Nanobody mutations against a DUF4625 domain-containing protein

The target is a DUF4625 domain-containing protein from Bacteroidota. Its site is a patch of strands and adjoining loops, with acidic, polar and hydrophobic side chains.

Target sequence: MQKIYLCLILASTLLSCSADDEKVSEVSILVANESLYDFKNVIVNSASGTKDFENIDSQDSSPYQVFESAYRYAFIELQIDGKTYTMQPIDYVGETPLEDGFYTYIINANDSQDQYGKLSLTLRND

The binder is a 114-residue nanobody, starting from: DVQLQESGGGLVQAGGSLRLSCAASGSVSGFYSLGWWRQAPGKEREFVARIIFFEIIRLADSVKGRFTISIDSAENTLALQMNRLKPEDTAVYYCFAQDWPEYWGQGTQVTVSS

This is the structural model for those sequences.
């Protein structure tokens, strides 16, 4: 019982040191594949930059990657069984960038073969 | 309507180099992806290289370390530098530009003799 408090005290001192040395000023995004399909060559573009999320098997997730800024939705390109599918925002006019923090782009895929109709995206705060 | 025109193809000895260019009638910055595919006689068209959002470069495994893809914004052209060419690189090379719909060039022949 008392050894748990020692871990909390140590974490408290580490937080103090971290607060002095580091700043969190960026948007961390991972991609979660909640579909029944394996995703190949996953590319995410926010207006601030493009990240290669590589391959993400069905029901799996990528590591976090950092964007300078990002939005509730993004440009997504990926392949399923050798065919390319995309989500393409028209623009981000009128959208507010996400606050600094950690988020998940949850991507699902239906049974459509339409390049623009197969993928869906939901944002999750983490 | 966008037109793509390849140039720079020709006959070259194995181990040699060629530089392909692709000129676009519209700005290349209007496409999220630009690249090259090739088709050898009797074979299906195969992927060679692409640039995605002017940041991510993808190359087919068969050309890694030998081919370089780039964009010349001043000339509004896409380029493919092909080094250490092999006879198996012999094909018609097609430029493509992608937004929706895809646009394809008419192709340029590359022939690598042994």
């Amino acid at each position: 019982m008392q050894k748990i408090y020692l871990c909390l005290i140590l974490a408290s001192t580490l937080l103090s040191c971290s607060a002095d040395d580091e700043k969190v000023s960026e948007v961390s995004i991972l991609v979660a594949n909640e579909s029944l399909y394996d995703f190949k060559n996953v590319i995410v573009n926010s207006a601030s930059g493009t990240k290669d999320f590589e391959n993400i098997d069905s029901q799996d997730s990528s590591p976090y990657q950092v964007f300078e800024s990002a939005y509730r939705y993004a440009f997504i390109e990926l392949q399923i069984d050798g065919k390319t599918y995309t989500m393409q925002p028209i623009d981000y006019v009128g959208e507010t960038p996400l606050e600094d923090g950690f988020y998940t782009y949850i991507i699902n895929a239906n049974d459509s073969q339409d390049q623009y109709g197969k993928l869906s995206l939901t944002l999750r705060n983490d | 309507d966008v037109q793509l025109q390849e140039s720079g193809g020709g006959l070259v000895q194995a181990g040699g180099s060629l530089r392909l260019s692709c000129a676009a009638s519209g700005s290349v910055s209007g496409f999220y992806s630009l690249g090259w595919w090739r088709q050898a006689p009797g074979k299906e068209r195969e992927f060679v290289a692409r640039i995605i959002f002017f940041e991510i470069i993808r190359l087919a495994d068969s050309v890694k370390g030998r081919f370089t893809i780039s964009i010349d914004s001043a000339e509004n052209t896409l380029a493919l530098q092909m080094n250490r060419l092999k006879p198996e690189d012999t094909a018609v090379y097609y430029c493509f530009a992608q937004d929706w719909p895809e646009y394809w060039g008419q192709g340029t022949q590359v022939t690598v003799s042994s």

Numbering runs sequentially along each chain, not by an antibody scheme. Every structure and binding effect here is predicted from computer models of the interface, not measured.

At the start, binder Tyr32 in CDR1 lies against target Phe75 and Glu77, while CDR2 covers target Ile43, Asn45, Thr50 and Asp52. CDR3 reaches target Gln115 and Tyr116. Each step mutates the parent sequence, the best design so far, and mutated positions are always the binder's.

Step 1. One would expect the variant with lysine in place of Tyr32 and arginine in place of Trp100 to bind far more weakly than the parent sequence. Tyr32 hydrogen-bonds to target Glu77, and Trp100 rests on target Gln115 and Tyr116. The variant has no reliable pose, perhaps because flexible cations replace both rings.

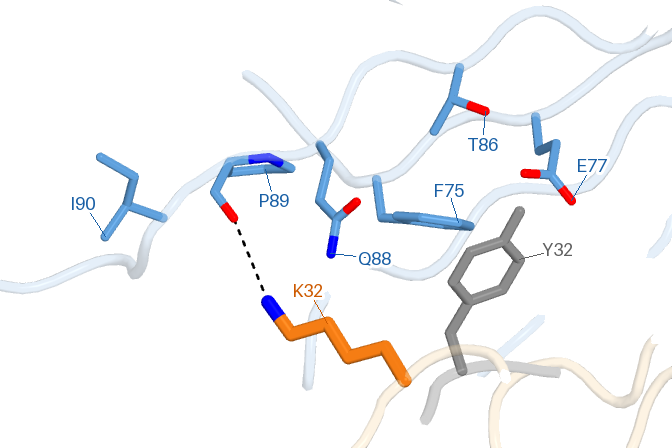
Lysine in place of Tyr32 near target Phe75 and Glu77, with the old side chain gray, the new one orange and target residues blue. In every panel, a dashed line is a polar contact in that particular model; a bond that most other predictions lack is treated as absent in the text.

Step 2. If CDR3 takes glycine in place of Asp99, leucine in place of Trp100 and aspartate in place of Pro101, binding is predicted to improve. Asp99 only grazes target Gln88, whereas the Gly99 backbone hydrogen-bonds to it. Leu100 gives up the tryptophan's packing, but rests on Gln88 and makes a backbone hydrogen bond to target Tyr116. Position 101 has no lasting contact either way. The backbone may now fit more closely, and all three mutations carry forward.

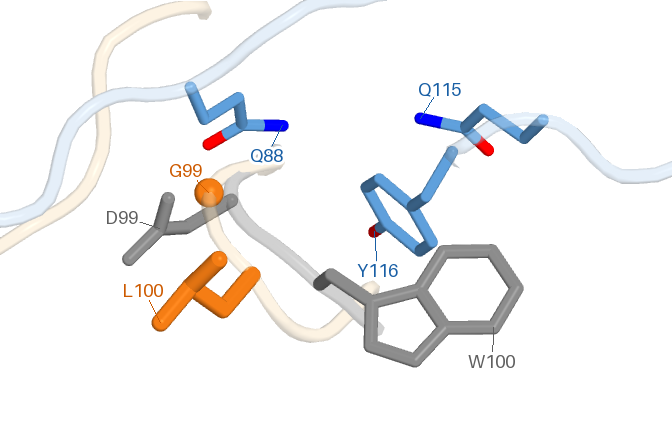
Glycine in place of Asp99 and leucine in place of Trp100, with target Gln88, Gln115 and Tyr116.

Step 3. The mutant with tyrosine in place of Phe53 and histidine in place of Gln98 should bind much less avidly than the parent sequence. Phe53 in CDR2 nestles among target Asn45, Thr50 and Phe75, while Gln98 in CDR3 is peripheral. No dependable complex emerges; an added hydroxyl may fit poorly at 53.

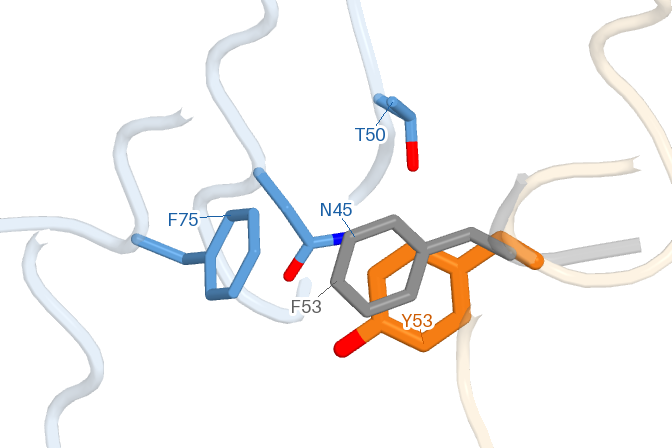
Tyrosine in place of Phe53, overlaid on the parent pose, with target Asn45, Thr50 and Phe75.

Step 4. With phenylalanine in place of Tyr32, serine in place of Gly99 and tryptophan in place of Leu100, the variant is assessed as binding far less strongly in the model. Its placement is uncertain. Phenylalanine lacks the hydroxyl for bonding to target Glu77, though the CDR3 mutations could also contribute.

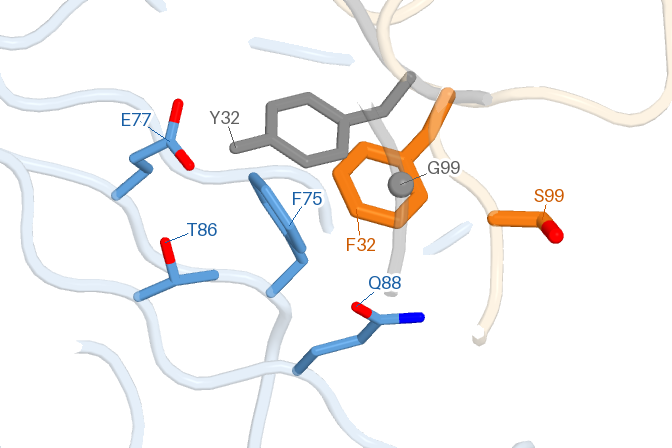
Phenylalanine in place of Tyr32 and serine in place of Gly99, with target Phe75, Glu77 and Gln88.

Step 5. Carrying isoleucine in place of Arg50, glutamine in place of Glu55 and leucine in place of Ile56, the nanobody is predicted to be a much weaker binder. In the parent's CDR2, these residues respectively salt-bridge target Glu77, hydrogen-bond to target Thr50 and lean on target Ile43. No clear pose remains, and isoleucine cannot supply that salt bridge.

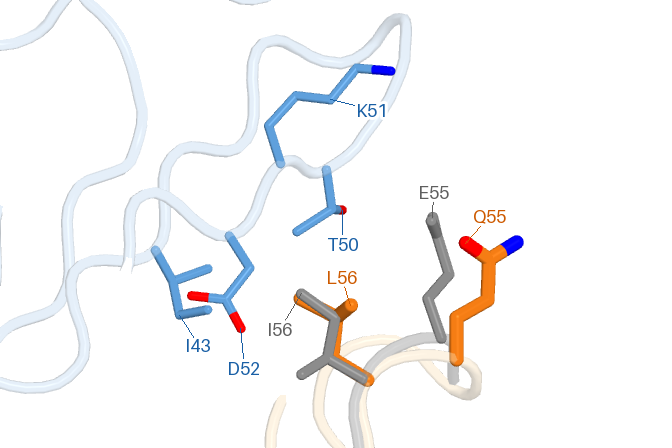
Glutamine in place of Glu55 and leucine in place of Ile56, overlaid on the parent pose, with target Ile43, Thr50 and Asp52.

Step 6. Once it has serine in place of Gly30, serine in place of Gly99 and tryptophan in place of Leu100, the binder is modelled as neither tighter nor weaker. Position 30 stays off the target. Ser99 loses the bond to target Gln88, while Trp100 keeps the backbone bond to target Tyr116 and covers both residues, possibly compensating. The parent stays. Tolerance of this CDR3 pair points to the Tyr32 mutation as the trouble in step 4.

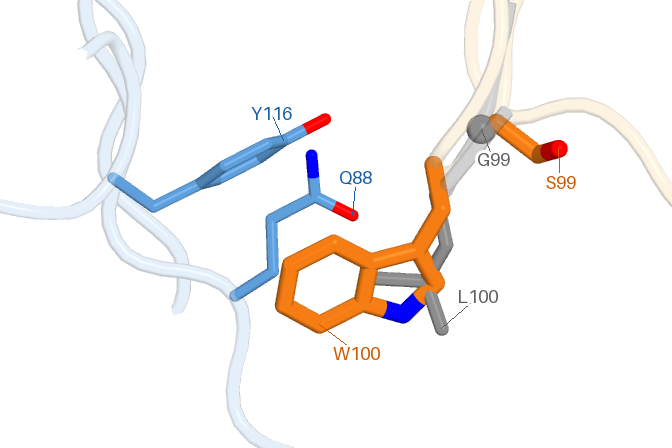
Serine in place of Gly99 and tryptophan in place of Leu100, with target Gln88 and Tyr116.

Step 7. One would expect asparagine in place of Glu55, glutamate in place of Arg58 and lysine in place of Gln98 to weaken binding greatly. The model cannot settle on a pose. Glu58 puts a negative charge where arginine pairs with target Asp52, and the shorter Asn55 may not reach target Thr50.

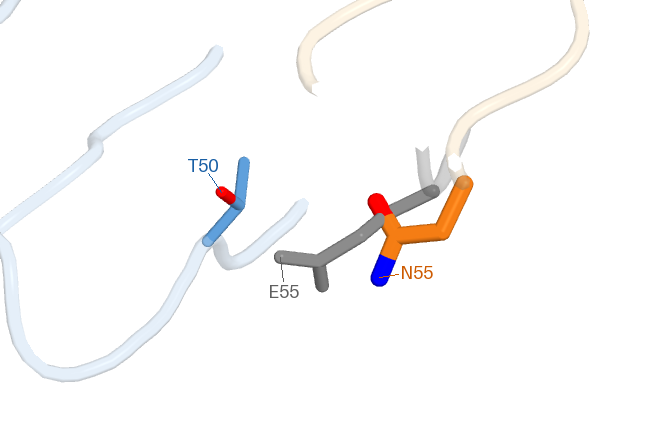
Asparagine in place of Glu55, overlaid on the parent pose, with target Thr50.

Step 8. If CDR2 takes leucine in place of Ile56 and lysine in place of Arg58, predicted binding improves. Isoleucine touches only target Ile43, while leucine also reaches target Thr50 and Asp52. Lys58 keeps the salt bridge to Asp52 and packs against it, and binder Glu55 gains a hydrogen bond to the Thr50 backbone. Both mutations enter the parent sequence, so Leu56 seems an unlikely cause of the loss in step 5.

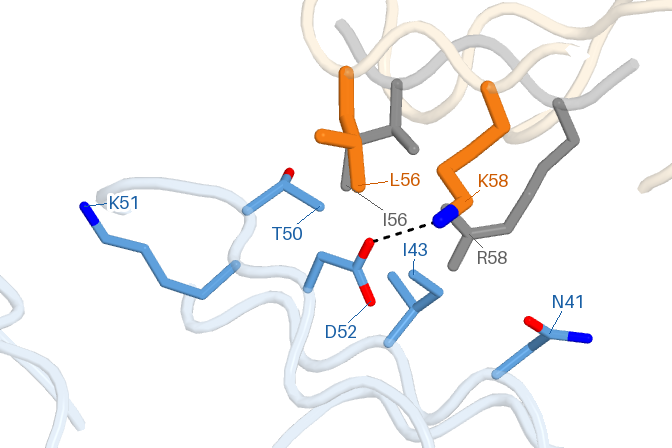
Leucine in place of Ile56 and lysine in place of Arg58, with target Ile43, Thr50 and Asp52.

Step 9. The mutant with arginine in place of Tyr32 and aspartate in place of Leu100 should bind far less avidly, and it finds no convincing position. Arginine could pair with target Glu77 but lacks a ring to lay on target Phe75. Aspartate puts a charge where leucine meets target Tyr116.

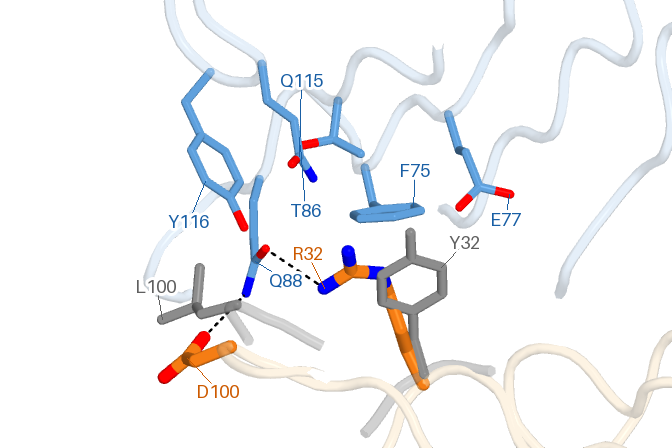
Arginine in place of Tyr32 and aspartate in place of Leu100, with target Phe75, Glu77 and Tyr116.

Step 10. For threonine in place of Phe53, serine in place of Gly99 and tyrosine in place of Leu100, computed binding is much weaker than the parent's. The pose is unresolved. Step 6 tolerates Ser99 with a large ring at 100, so suspicion falls on threonine, probably too small to span target Asn45 and Phe75.

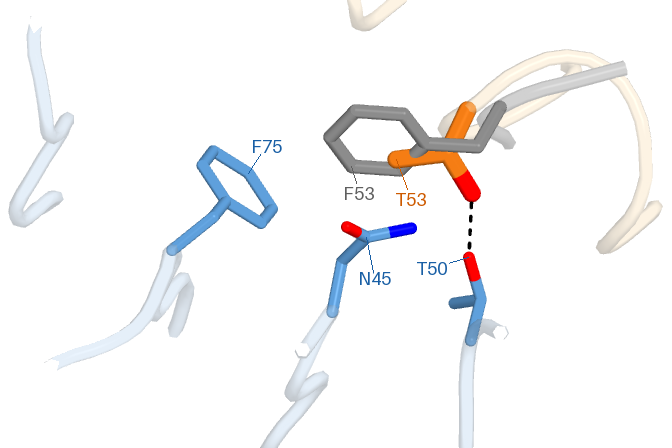
Threonine in place of Phe53, with target Asn45, Thr50 and Phe75.

Step 11. Carrying histidine in place of Tyr32, leucine in place of Phe53 and arginine in place of Gly99, the nanobody is likely, by prediction, a far weaker binder. No trustworthy complex appears. Both rings touching target Phe75 change, and arginine may crowd target Gln88, so the causes cannot be separated.

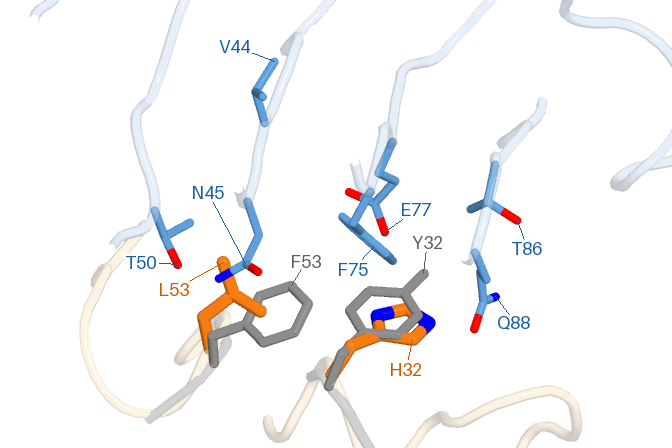
Histidine in place of Tyr32 and leucine in place of Phe53, overlaid on the parent pose, with target Asn45, Phe75 and Glu77.

Step 12. Once given arginine in place of Tyr32 and threonine in place of Leu56, the binder becomes much weaker in the model, with no defined pose. The tyrosine ring is gone again, and the small, polar threonine probably covers target Ile43, Thr50 and Asp52 less well than leucine.

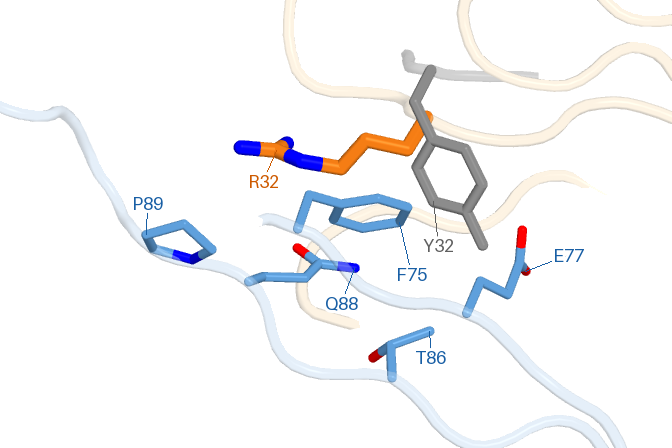
Arginine in place of Tyr32, with target Phe75, Glu77 and Gln88.

Step 13. One would expect the variant with threonine in place of Tyr32 and phenylalanine in place of Asp101 to bind far more weakly. Its docking is uncertain. Asp101 only brushes target Tyr116, so the likelier cause is threonine, whose hydroxyl sits on too short a side chain to mimic tyrosine at target Glu77.

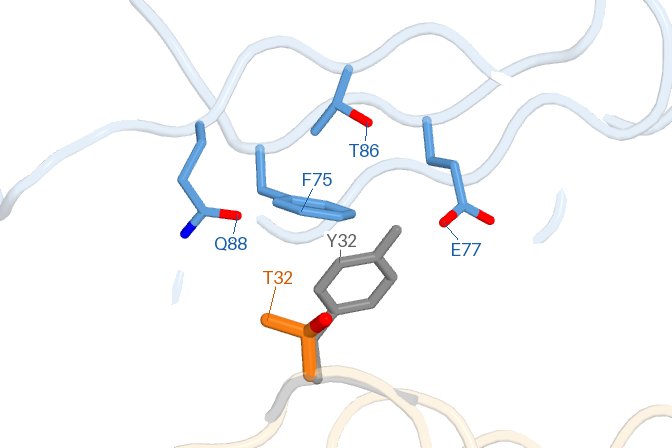
Threonine in place of Tyr32, with target Phe75, Glu77 and Gln88.

Step 14. If CDR2 takes glycine in place of Phe53, isoleucine in place of Leu56 and glycine in place of Lys58, binding is predicted to weaken sharply. No firm pose survives. Earlier parents accommodate Ile56, which implicates the glycines: they remove the ring on target Phe75 and the charge facing target Asp52.

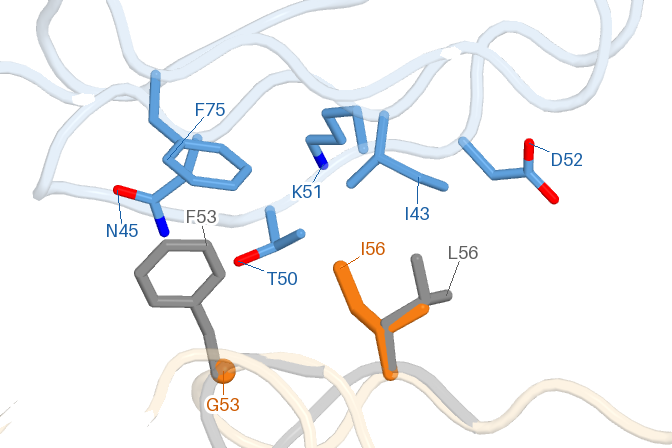
Glycine in place of Phe53 and isoleucine in place of Leu56, overlaid on the parent pose, with target Ile43, Asn45 and Phe75.

Step 15. The mutant with threonine in place of Ile52, tyrosine in place of Phe53 and alanine in place of Gly99 should bind much less avidly. As in step 3, a Tyr53 variant cannot be placed reliably. Here threonine also reduces the hydrophobic surface facing target Ile43, and alanine may disturb the backbone bond to target Gln88.

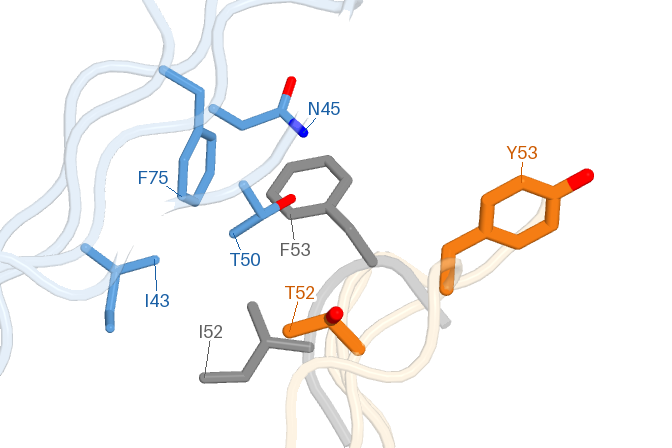
Threonine in place of Ile52 and tyrosine in place of Phe53, overlaid on the parent pose, with target Ile43, Asn45 and Phe75.

Step 16. With aspartate in place of Tyr32, leucine in place of Gln98 and isoleucine in place of Leu100, the variant binds far less strongly in the calculation. Its orientation is unclear. Aspartate probably repels target Glu77, and any effect of the CDR3 mutations is obscured.

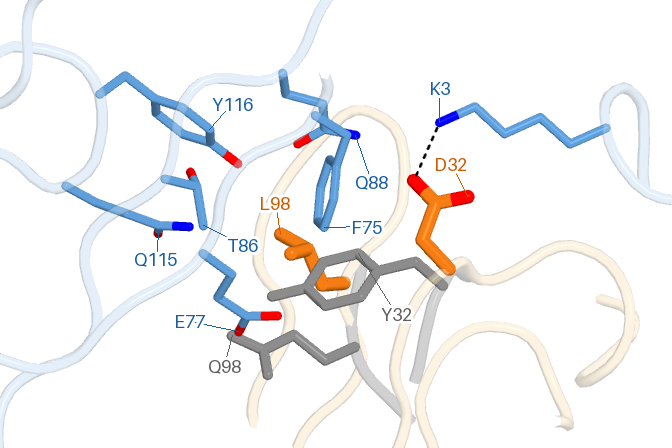
Aspartate in place of Tyr32 and leucine in place of Gln98, with target Phe75, Glu77 and Gln115.

Step 17. Carrying threonine in place of Val28, leucine in place of Phe31 and lysine in place of Gln98, the nanobody is predicted to be a stronger binder. Neither CDR1 position holds a contact, before or after. Gln98 merely skims target Glu77, Thr84 and Gln115, whereas the longer Lys98 hydrogen-bonds to Gln115. That bond may explain the gain, though CDR1 could act indirectly. All three mutations carry forward.

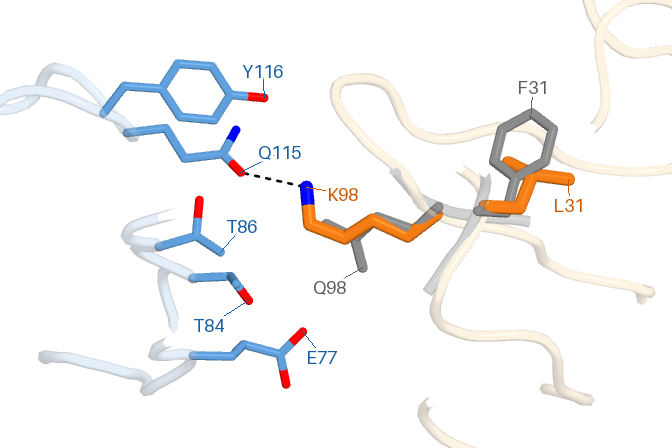
Leucine in place of Phe31 and lysine in place of Gln98, with target Glu77, Thr84 and Gln115.

Step 18. Once it has asparagine in place of Gly99 and serine in place of Asp101, the binder becomes weaker in the model. Position 101 stays marginal to target Tyr116. Asn99 loses the backbone bond to target Gln88, the likelier cause, since there is no larger residue at 100 to compensate.

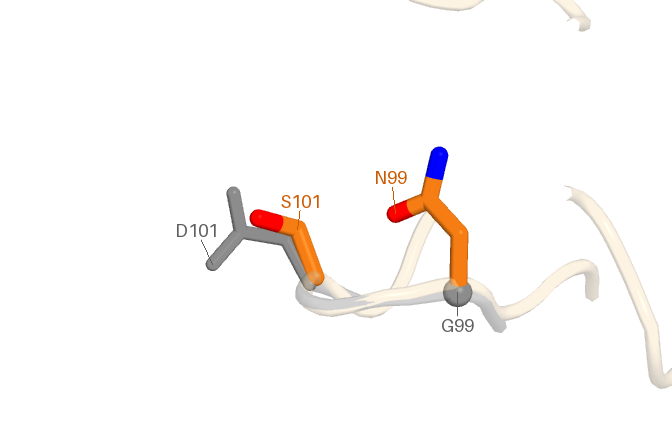
Asparagine in place of Gly99 and serine in place of Asp101, with no target residue near enough to draw.

Step 19. One would expect tyrosine in place of Arg50 and valine in place of Leu100 to weaken binding greatly. The complex is poorly defined. Tyrosine cannot salt-bridge target Glu77, and the shorter valine may fit less well against target Tyr116.

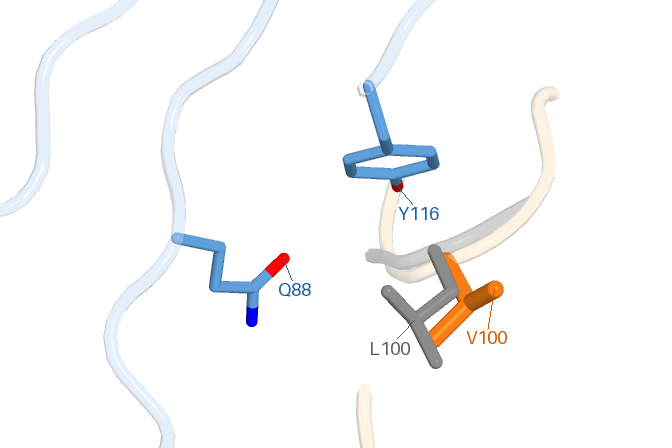
Valine in place of Leu100, with target Gln88 and Tyr116.

The best design combines steps 2, 8 and 17. It is predicted to bind far better than the start, with moderate confidence in its interface.

Final sequence: DVQLQESGGGLVQAGGSLRLSCAASGSTSGLYSLGWWRQAPGKEREFVARIIFFELIKLADSVKGRFTISIDSAENTLALQMNRLKPEDTAVYYCFAKGLDEYWGQGTQVTVSS

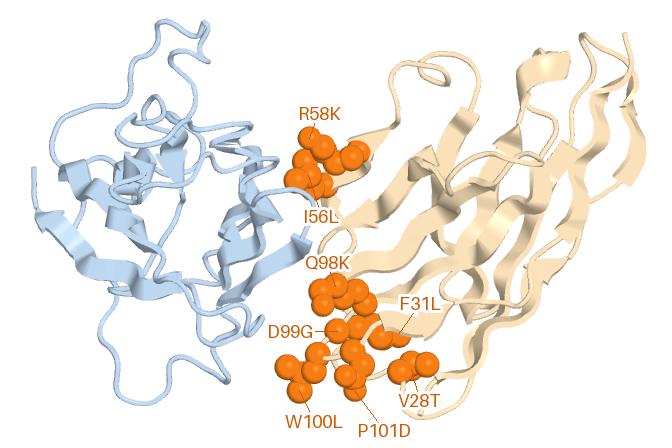
The final complex, with the target pale blue, the binder pale orange and side chains that differ from the start as orange spheres.

The predictions favor keeping binder Tyr32, with its ring on target Phe75 and its hydroxyl at target Glu77, and binder Phe53 against target Asn45, Thr50 and Phe75. They also favor positive side chains opposite the target's acids: binder Arg50 for Glu77 and Lys58 for Asp52. Binder Ile52 and Leu56 give target Ile43 hydrophobic partners, and binder Glu55 accepts hydrogen bonds from target Thr50. In CDR3, the preferred set is Lys98 for target Gln115, a compact Gly99 whose backbone meets target Gln88, and a hydrophobic residue at 100 against target Tyr116, either leucine or, alongside Ser99, tryptophan.

The models argue against replacing binder Tyr32 or Phe53, even with similar rings, and against removing the charges at binder positions 50, 55 and 58. Every such variant fares far worse, although each also carries other mutations, so these preferences are inferred from recurring patterns.